# Nanobody design review: a YdhG-like domain-containing protein

The target is a YdhG-like domain-containing protein from Actinotalea.

Target sequence: MATRKPPAHRPEEVDAYLAALPVGQRDALDALRRQIRDVAPAATERVAYGVPSFHHDGPLVSYGAFRNHVSLVSQSPALIRRLADRLTGLDVSGSTIRFAPESPLPPEVVELVVRERLAENAARREARETGRTRGTAD

Starting nanobody, numbered sequentially rather than by an antibody scheme: EVQLVESGGGLVQAGGSLRLSCVASGITSDDYNLAWYRQPPGNERDWVATIFDFGIREADSVKGRFTVSRDNAKNTLYLQMNSLEPEDTATYYCWDFFDNIWGQGTLVTVSS

This is the structural model for those sequences.
Amino acid sequence: MATRKPPAHRPEEVDAYLAALPVGQRDALDALRRQIRDVAPAATERVAYGVPSFHHDGPLVSYGAFRNHVSLVSQSPALIRRLADRLTGLDVSGSTIRFAPESPLPPEVVELVVRERLAENAARREARETGRTRGTAD
Amino acid sequence: EVQLVESGGGLVQAGGSLRLSCVASGITSDDYNLAWYRQPPGNERDWVATIFDFGIREADSVKGRFTVSRDNAKNTLYLQMNSLEPEDTATYYCWDFFDNIWGQGTLVTVSS
Repeated sequence: MATRKPPAHRPEEVDAYLAALPVGQRDALDALRRQIRDVAPAATERVAYGVPSFHHDGPLVSYGAFRNHVSLVSQSPALIRRLADRLTGLDVSGSTIRFAPESPLPPEVVELVVRERLAENAARREARETGRTRGTAD
Repeated sequence: EVQLVESGGGLVQAGGSLRLSCVASGITSDDYNLAWYRQPPGNERDWVATIFDFGIREADSVKGRFTVSRDNAKNTLYLQMNSLEPEDTATYYCWDFFDNIWGQGTLVTVSS
């Protein structure tokens, strides 16, 4: 059984990742990072999976730079499909919304994705706890 | 329920190659992001590579030597490991981002 390690809050890793980017990508992701923090102030962050990542009741969202674009990774393809009518005109693939650094995502889209991911994670935590509770008096 | 099973580990000489597989079950979407991690003996788990639907990320220590790929028809993630070094000796795990589920691991031993 693989050892499970609780997520650590390591914002300095994210700072280093962003500092290494060209200024356009850095500024875009700096703004995205702040938007995510505003919606999920209790979430922890570090570099995980090769990209900056937020965690709250499990993996929340990730984001990062690739060659010619930046991405917000919802980590939930089901969520992206469910929200398709709210994402019209955006470059969506799987769990990911891709955008050019000079064309930031609408703030309401970032908020929507993060809030829905928080809700999915909370629902999964509740289901896990309920399914594992055995007739113990409260 | 998602389950991940790694295979393909073994003993190999330095400079050699191995191909690891991670078979996923219970995943209903080919769009899931998956990652490879490794745990060297007596050390913490280290990130190796991630396959996202938009691209691949690799740790600097394996860049140019390891390649990750996916066969969606078989729900299988692959790690092709070339130019293996003794420092690559570890138990290799795959990990599912969304469900936060790990496989049981497959041991790779690289002899000098």

All structures and binding changes here are computed from modelled interfaces, not measured.

## 1. Candidate T50I

If T50I is introduced, the predicted verdict for binding is impairment, and the starting design remains the reference. In CDR2, T50 lies against target Y49 and hydrogen-bonds to its backbone. Isoleucine keeps the branched shape but lacks the hydroxyl, which may be the problem. The candidate cannot be placed reliably on the target, so its contacts are unknown.

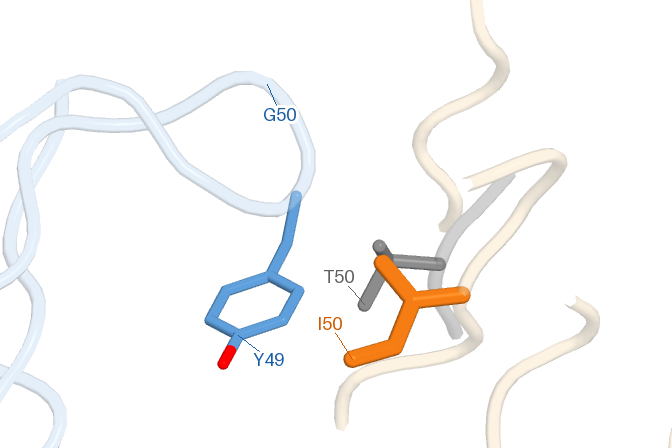
T50I beside target Y49 and G50, with the old side chain in gray, the new one in orange and target residues in blue. Here and below, any dashes link polar atoms that lie close in one sampled model; the text counts only contacts that most of the models share.

## 2. Candidate F54D

In this model, F54D appears to leave the binder better at binding the target. The CDR2 phenylalanine rests on target strand residues S71, V73 and T96. Aspartate instead forms a salt bridge with target R98, hydrogen-bonds to H69 and S71, and touches F66, which binder F52 now also reaches. A carboxylate probably suits these polar neighbors better than the phenyl ring does. This candidate becomes the reference.

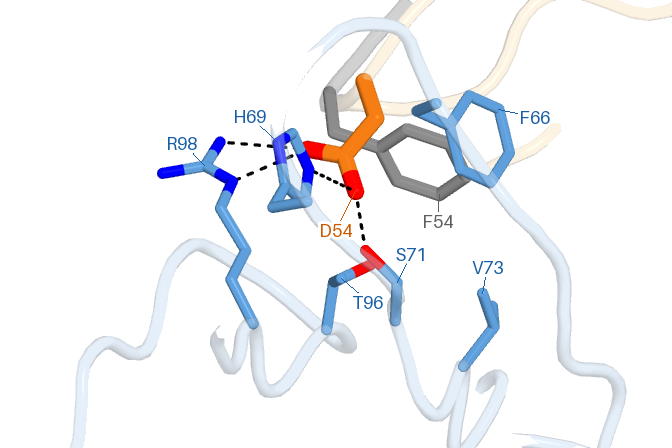
F54D among target F66, H69, S71, V73, T96 and R98.

## 3. Candidate G55M

The G55M candidate, built from the reference, is predicted to be the weaker binder. G55 in CDR2 only grazes target F66. Methionine makes fuller contact, but the pose shifts: binder F52 trades F66 for V73, and binder D54 loses both F66 and its hydrogen bond to H69. The long side chain seems to displace its neighbors.

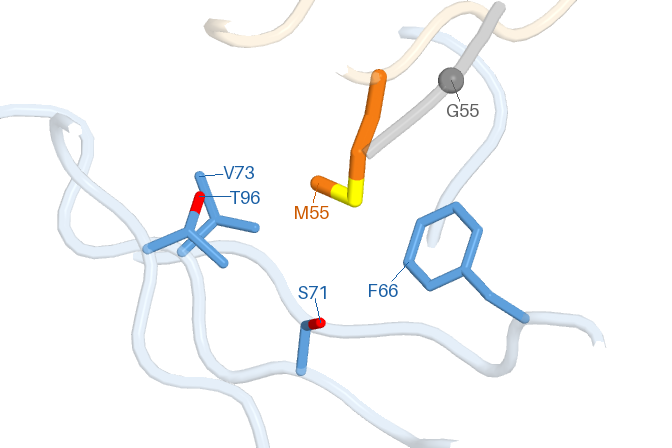
G55M with target F66, S71, V73 and T96.

## 4. Candidate F98N

Candidate F98N is annotated in the model as affinity-lowering. The CDR3 ring spans target loop residues Q75 and S76 and helical R117, E120 and R124. Asparagine only skims this area, probably because it is too small to bridge it. Binder D99 also loses its salt bridge to target R124, and binder D53 its hydrogen bond to T96.

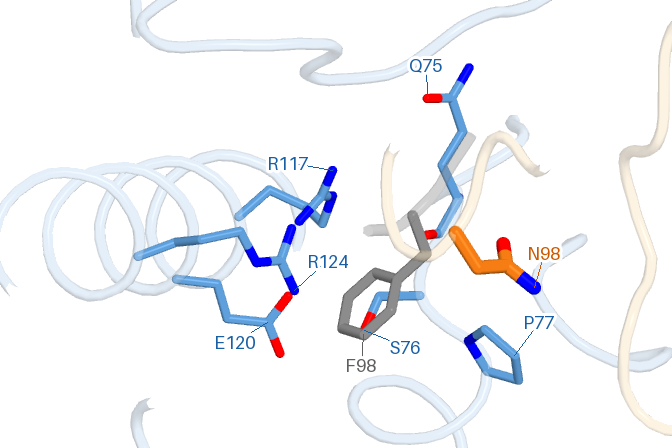
F98N near target Q75, S76, P77, R117, E120 and R124.

## 5. Candidate D54Y+R57Y+F97I

Predicted binding after D54Y+R57Y+F97I is weaker. In the reference, binder D54 pairs with target R98, binder R57 lies over G50 and V51 and bonds to the A65 backbone, and binder F97 contacts Y49 and Q75. The mutations remove both of these CDR2 charges and shrink a CDR3 side chain. No dependable pose emerges, and the loss cannot be assigned to any one mutation.

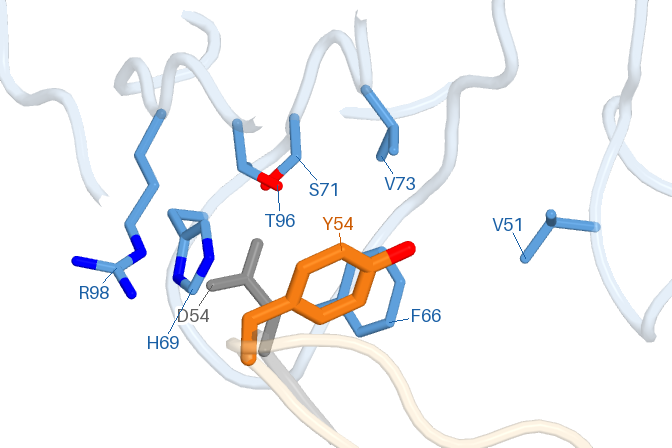
D54Y, with the candidate laid onto the earlier design's pose, near target F66, H69, S71 and R98.

## 6. Candidate L34F

With L34F, the computed verdict for binding is improvement. Neither side chain at this CDR1 position holds a steady contact with the target. The only gain is that binder F52 touches target V73. The larger ring may adjust packing within the nanobody, but the contacts do not establish a cause. The candidate becomes the reference, which now carries F54D+L34F.

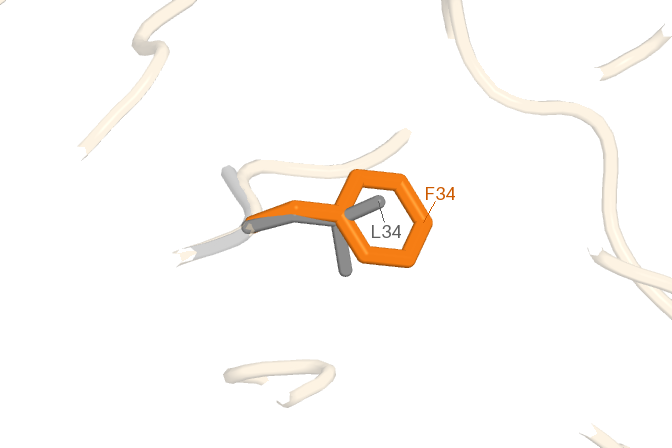
L34F, with no target residue close enough to be drawn.

## 7. Candidate F98N

Applied to this new reference, F98N appears in the model to leave the binder worse at binding the target. F98 contacts target Q75, S76 and R124, whereas asparagine reaches only P77. No other contact is lost this time, which points more directly to the ring's own packing.

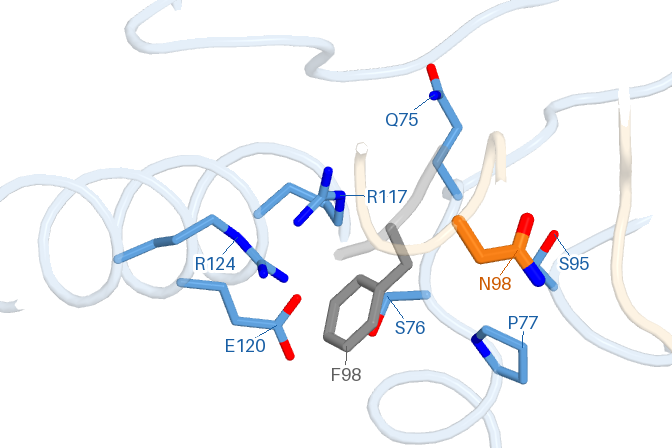
F98N beside target Q75, S76, P77 and R124.

## 8. Candidate I56L+F97I+N100D

Built from the reference, I56L+F97I+N100D is predicted to be a far stronger binder. CDR2 position 56 has no steady target contact before or after, and I97 keeps the phenylalanine's contacts with target Y49 and Q75. In CDR3, N100 merely brushes target R4 and R128, while D100 forms a salt bridge with R4, bonds to it through its own backbone and touches P59.

Elsewhere, binder R57 gains a hydrogen bond to target Y17 but leaves G50, binder F98 gains R117 and a backbone bond to R124, and binder W95 leaves Y49 and P59. The new charge pair is a plausible contributor, although the mutations are not separated here. All three pass into the reference.

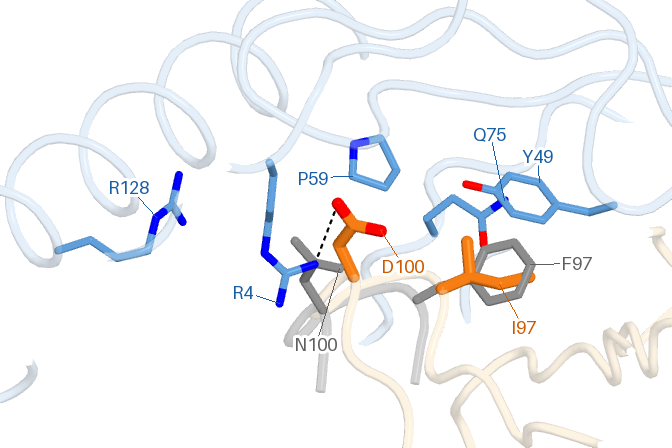
F97I and N100D with target R4, Y49, P59, Q75 and R128.

## 9. Candidate D100G

The model annotates D100G as affinity-lowering. Glycine keeps none of the aspartate's contacts with target R4 and P59. Binder framework residues also let go, W102 of target R4 and Y37 of Y49, and binder R57 loses Y17. This supports a role for the acid in holding the target's N-terminal segment, though glycine may also loosen CDR3.

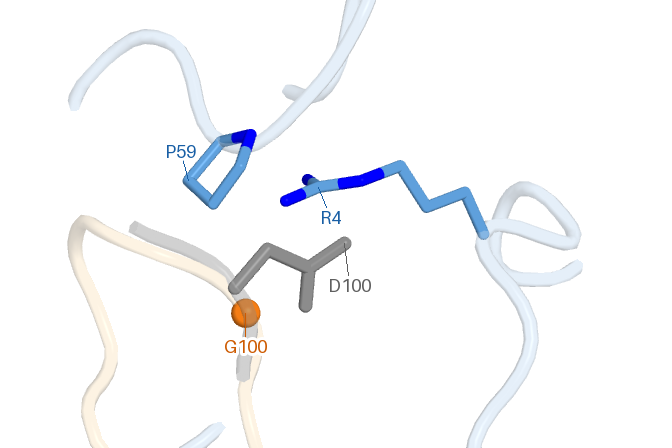
D100G next to target R4 and P59.

## 10. Candidate F98N

Binding after F98N on the current reference is expected to be weaker. The ring covers target Q75, S76, R117 and R124, and its backbone bonds to R124. Asparagine retains only Q75. Binder Y32 also loses target P77, D54 loses F66, and D100 loses its backbone bond to R4. The repeated decline across backgrounds suggests that this site needs a broad side chain.

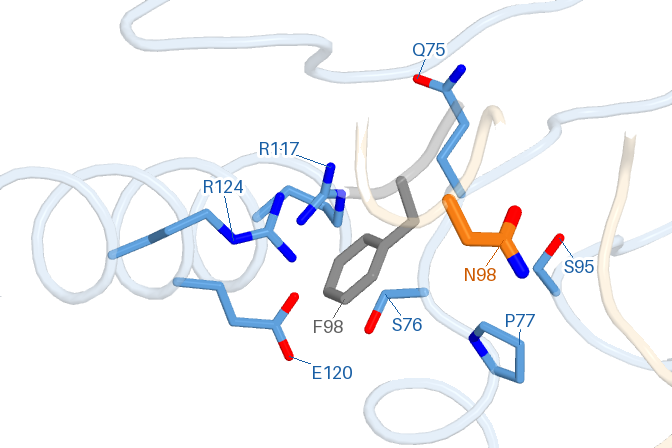
F98N with target Q75, S76, R117 and R124.

## 11. Candidate F52M

If F52M is introduced, the predicted verdict is a large impairment. F52 in CDR2 sits on a hydrophobic patch formed by target strand residues V51, F66 and V73, and methionine keeps only V73. Binder W95 regains target Y49 and P59, and D53 gains a bond to S95, but the Y37, R57 and D99 links to target Y49, Y17 and R124, respectively, disappear. A flat, rigid ring probably covers the patch better than a flexible chain.

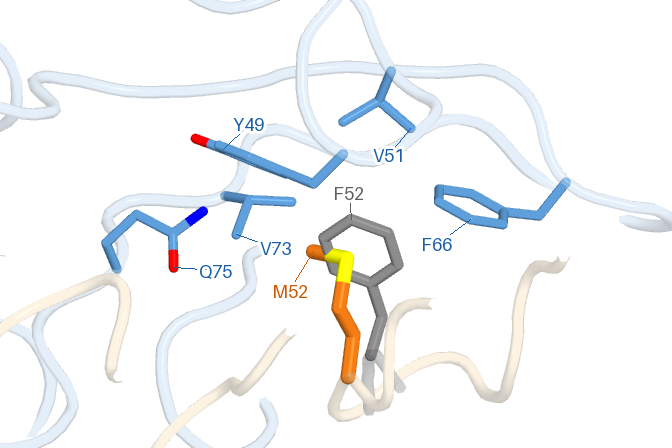
F52M against target V51, F66 and V73.

## 12. Candidate D54Y+G55S+R57L

In this model, D54Y+G55S+R57L leaves the binder about as good at binding the target, and the reference stays. Y54 has no steady contact, giving up the aspartate's bonds to target H69, S71 and R98. L57 drops target Y17, V51 and A65 but keeps F66, which S55 also contacts. Binder W47 gains a bond to the target Y49 backbone, and F98 gains E120. These gains may offset the losses; in any case, D54 and R57 are replaceable in this combination.

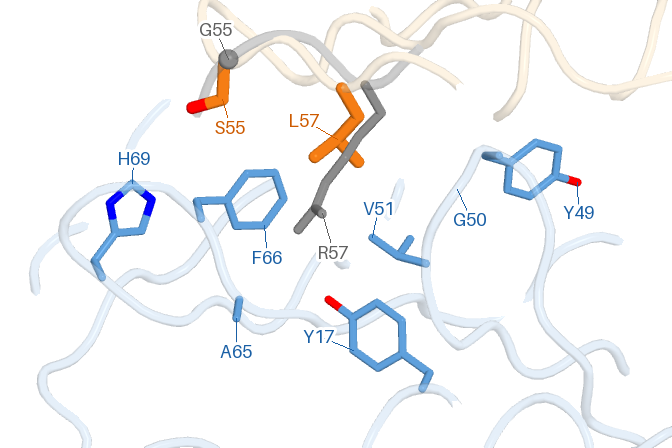
R57L and G55S near target Y17, V51, A65 and F66.

## 13. Candidate N33Q

The N33Q candidate, built from the reference, is predicted to be neither clearly stronger nor weaker, and it is not carried forward. N33 in CDR1 hydrogen-bonds to target Q75 and S95. The longer glutamine only grazes these residues, V73 and T96, while binder F98 picks up target E120. The asparagine's bonds appear to contribute little on balance.

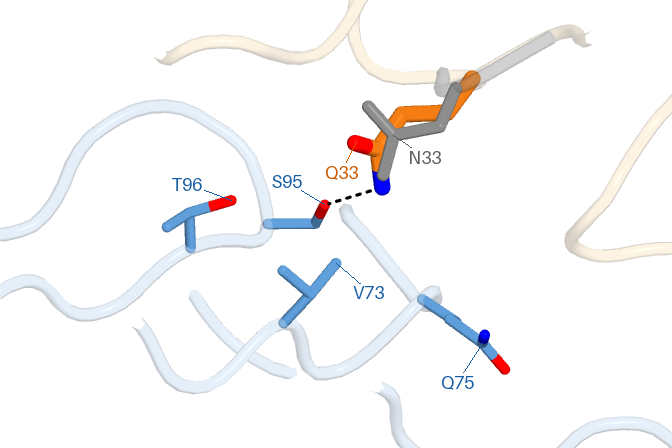
N33Q among target V73, Q75, S95 and T96.

## 14. Candidate D53G

Candidate D53G is annotated in the model as strongly affinity-lowering. D53 hydrogen-bonds to the backbone of target S95, while glycine makes no steady contact. Binder Y37, R57 and D99 lose their links to target Y49, Y17 and R124, despite new packing by binder R57, W95 and I97. Such distant changes suggest that D53 helps seat CDR2, or that glycine makes the loop too flexible.

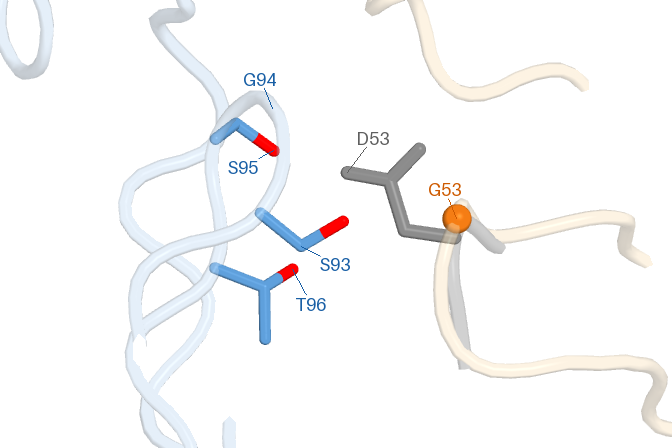
D53G beside target S93, G94, S95 and T96.

## 15. Candidate Y32G+N33T+F52G

Computed binding after Y32G+N33T+F52G is weaker. G32 keeps only a trace of the tyrosine's contact with target P77, T33 exchanges bonds to Q75 and S95 for contact with Y49, and G52 vacates the hydrophobic patch. Binder D53 makes more contact with target S93 to S95, but binder D100 loses its backbone bond to R4. Removing the aromatic rings is a likely cost, though their individual shares are unresolved.

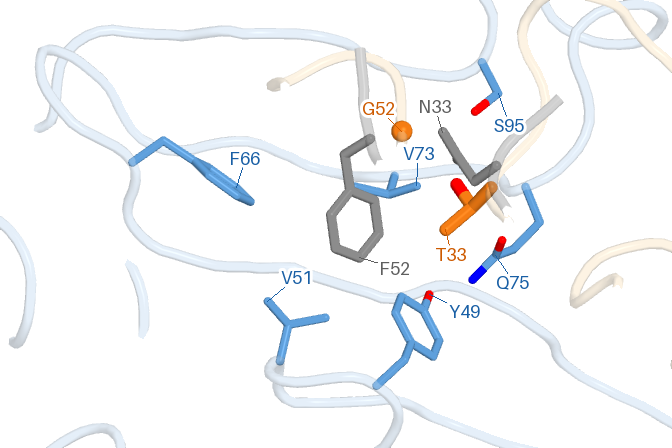
N33T and F52G with target Y49, V51, F66, V73, Q75 and S95.

## 16. Candidate F52L+I97N+D99Q

For F52L+I97N+D99Q, the predicted verdict is severe impairment. L52 keeps target F66 and reaches Y49 but loses V51 and V73. N97 retains the isoleucine's contacts and adds a hydrogen bond to target Y49. Q99 replaces the salt bridge to target R124 with a backbone bond to R128. Binder D31 and Y32 also leave target P77. Poorer coverage of the patch and the lost charge may both contribute.

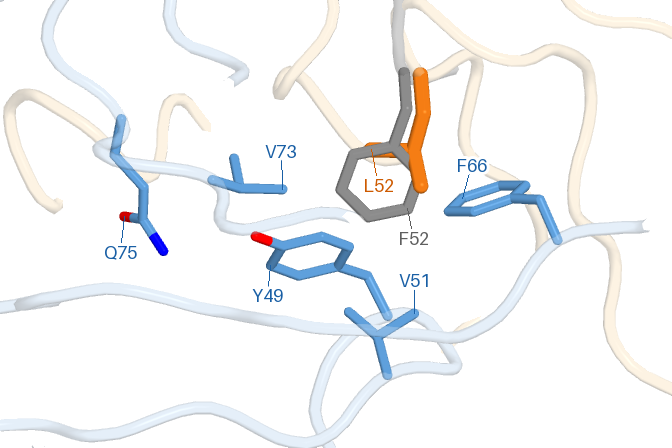
F52L near target Y49, V51, F66 and V73.

## 17. Candidate D31L+D53N+D54Y

In this model, D31L+D53N+D54Y appears to leave the binder far worse at binding the target. L31 loses the CDR1 salt bridge to target R81 and contact with P77. N53 keeps the bond to the target S95 backbone and adds S93 and T96. Y54 abandons target H69 and S71, bonds to D91 and S93, and touches R98 without a salt bridge. The new hydrogen bonds apparently cannot offset removing three acids near basic target residues. D54Y is tolerated in candidate 12, so it may not be the main cause.

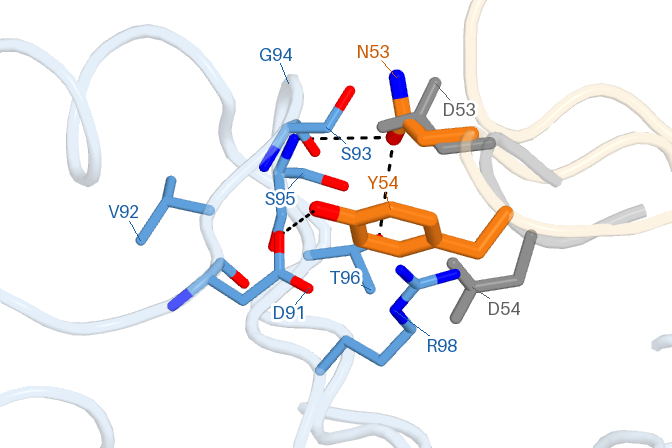
D54Y and D53N with target D91, S93, S95, T96 and R98.

## 18. Candidate N33D+F52M+F98N

Built from the reference, N33D+F52M+F98N is predicted to be the weaker binder. D33 loses the asparagine's hydrogen bonds and only brushes target S95. M52 contacts target Y49, F66 and V73 but misses V51. N98 bonds to the target Q75 backbone and touches P77, leaving R117 and R124. Binder D53 moves from the target S95 backbone to S93 and a salt bridge with R98. This rearrangement may explain why the decline is milder than with F52M alone.

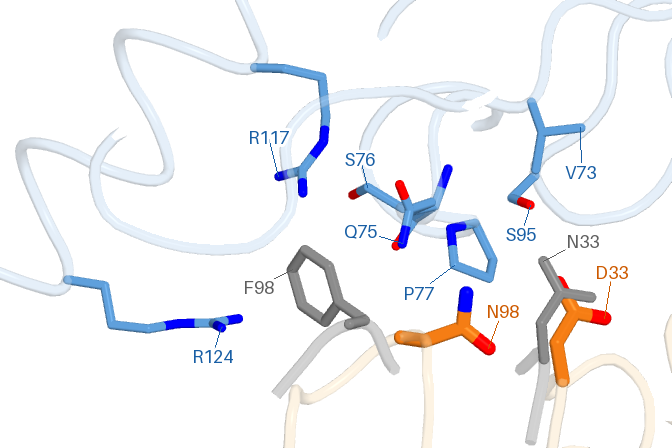
F98N and N33D near target Q75, P77, S95, R117 and R124.

## The resulting design

The best design overall is candidate 8, carrying L34F+F54D+I56L+F97I+N100D. It has a confidently modelled interface and is predicted to bind far better than the starting nanobody.

Final sequence: EVQLVESGGGLVQAGGSLRLSCVASGITSDDYNFAWYRQPPGNERDWVATIFDDGLREADSVKGRFTVSRDNAKNTLYLQMNSLEPEDTATYYCWDIFDDIWGQGTLVTVSS

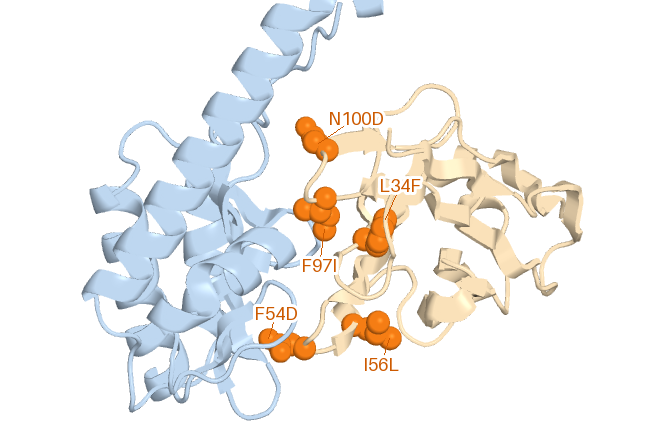
The final complex, with the target in pale blue, the binder in pale orange and side chains that differ from the start as orange spheres.

## What this target wants from a binder

The predictions favor two aromatic anchors: binder F52 on target V51, F66 and V73, and binder F98 between the target's Q75 loop and its R117 to R124 helix. Every candidate replacing either ring is predicted to bind less well.

They also favor acids around these anchors. Binder D53 at the target S95 backbone and D100 at target R4 each have support from a single mutation to glycine. D54, facing target H69, S71 and R98, outperforms phenylalanine in the model but can be replaced when its neighbors change too. Binder D31 and D99 pair with target R81 and R124, though they are changed only in combinations.

Elsewhere on the binder, the predictions favor threonine over isoleucine at 50, beside target Y49, and phenylalanine over leucine at 34, despite its lack of steady target contact. Position 33 tolerates glutamine, and 97 accommodates isoleucine alongside I56L+N100D. They argue against methionine at 55, glycine at 53 or 100, removing several acids together, and trading either anchor ring for a smaller or more flexible side chain.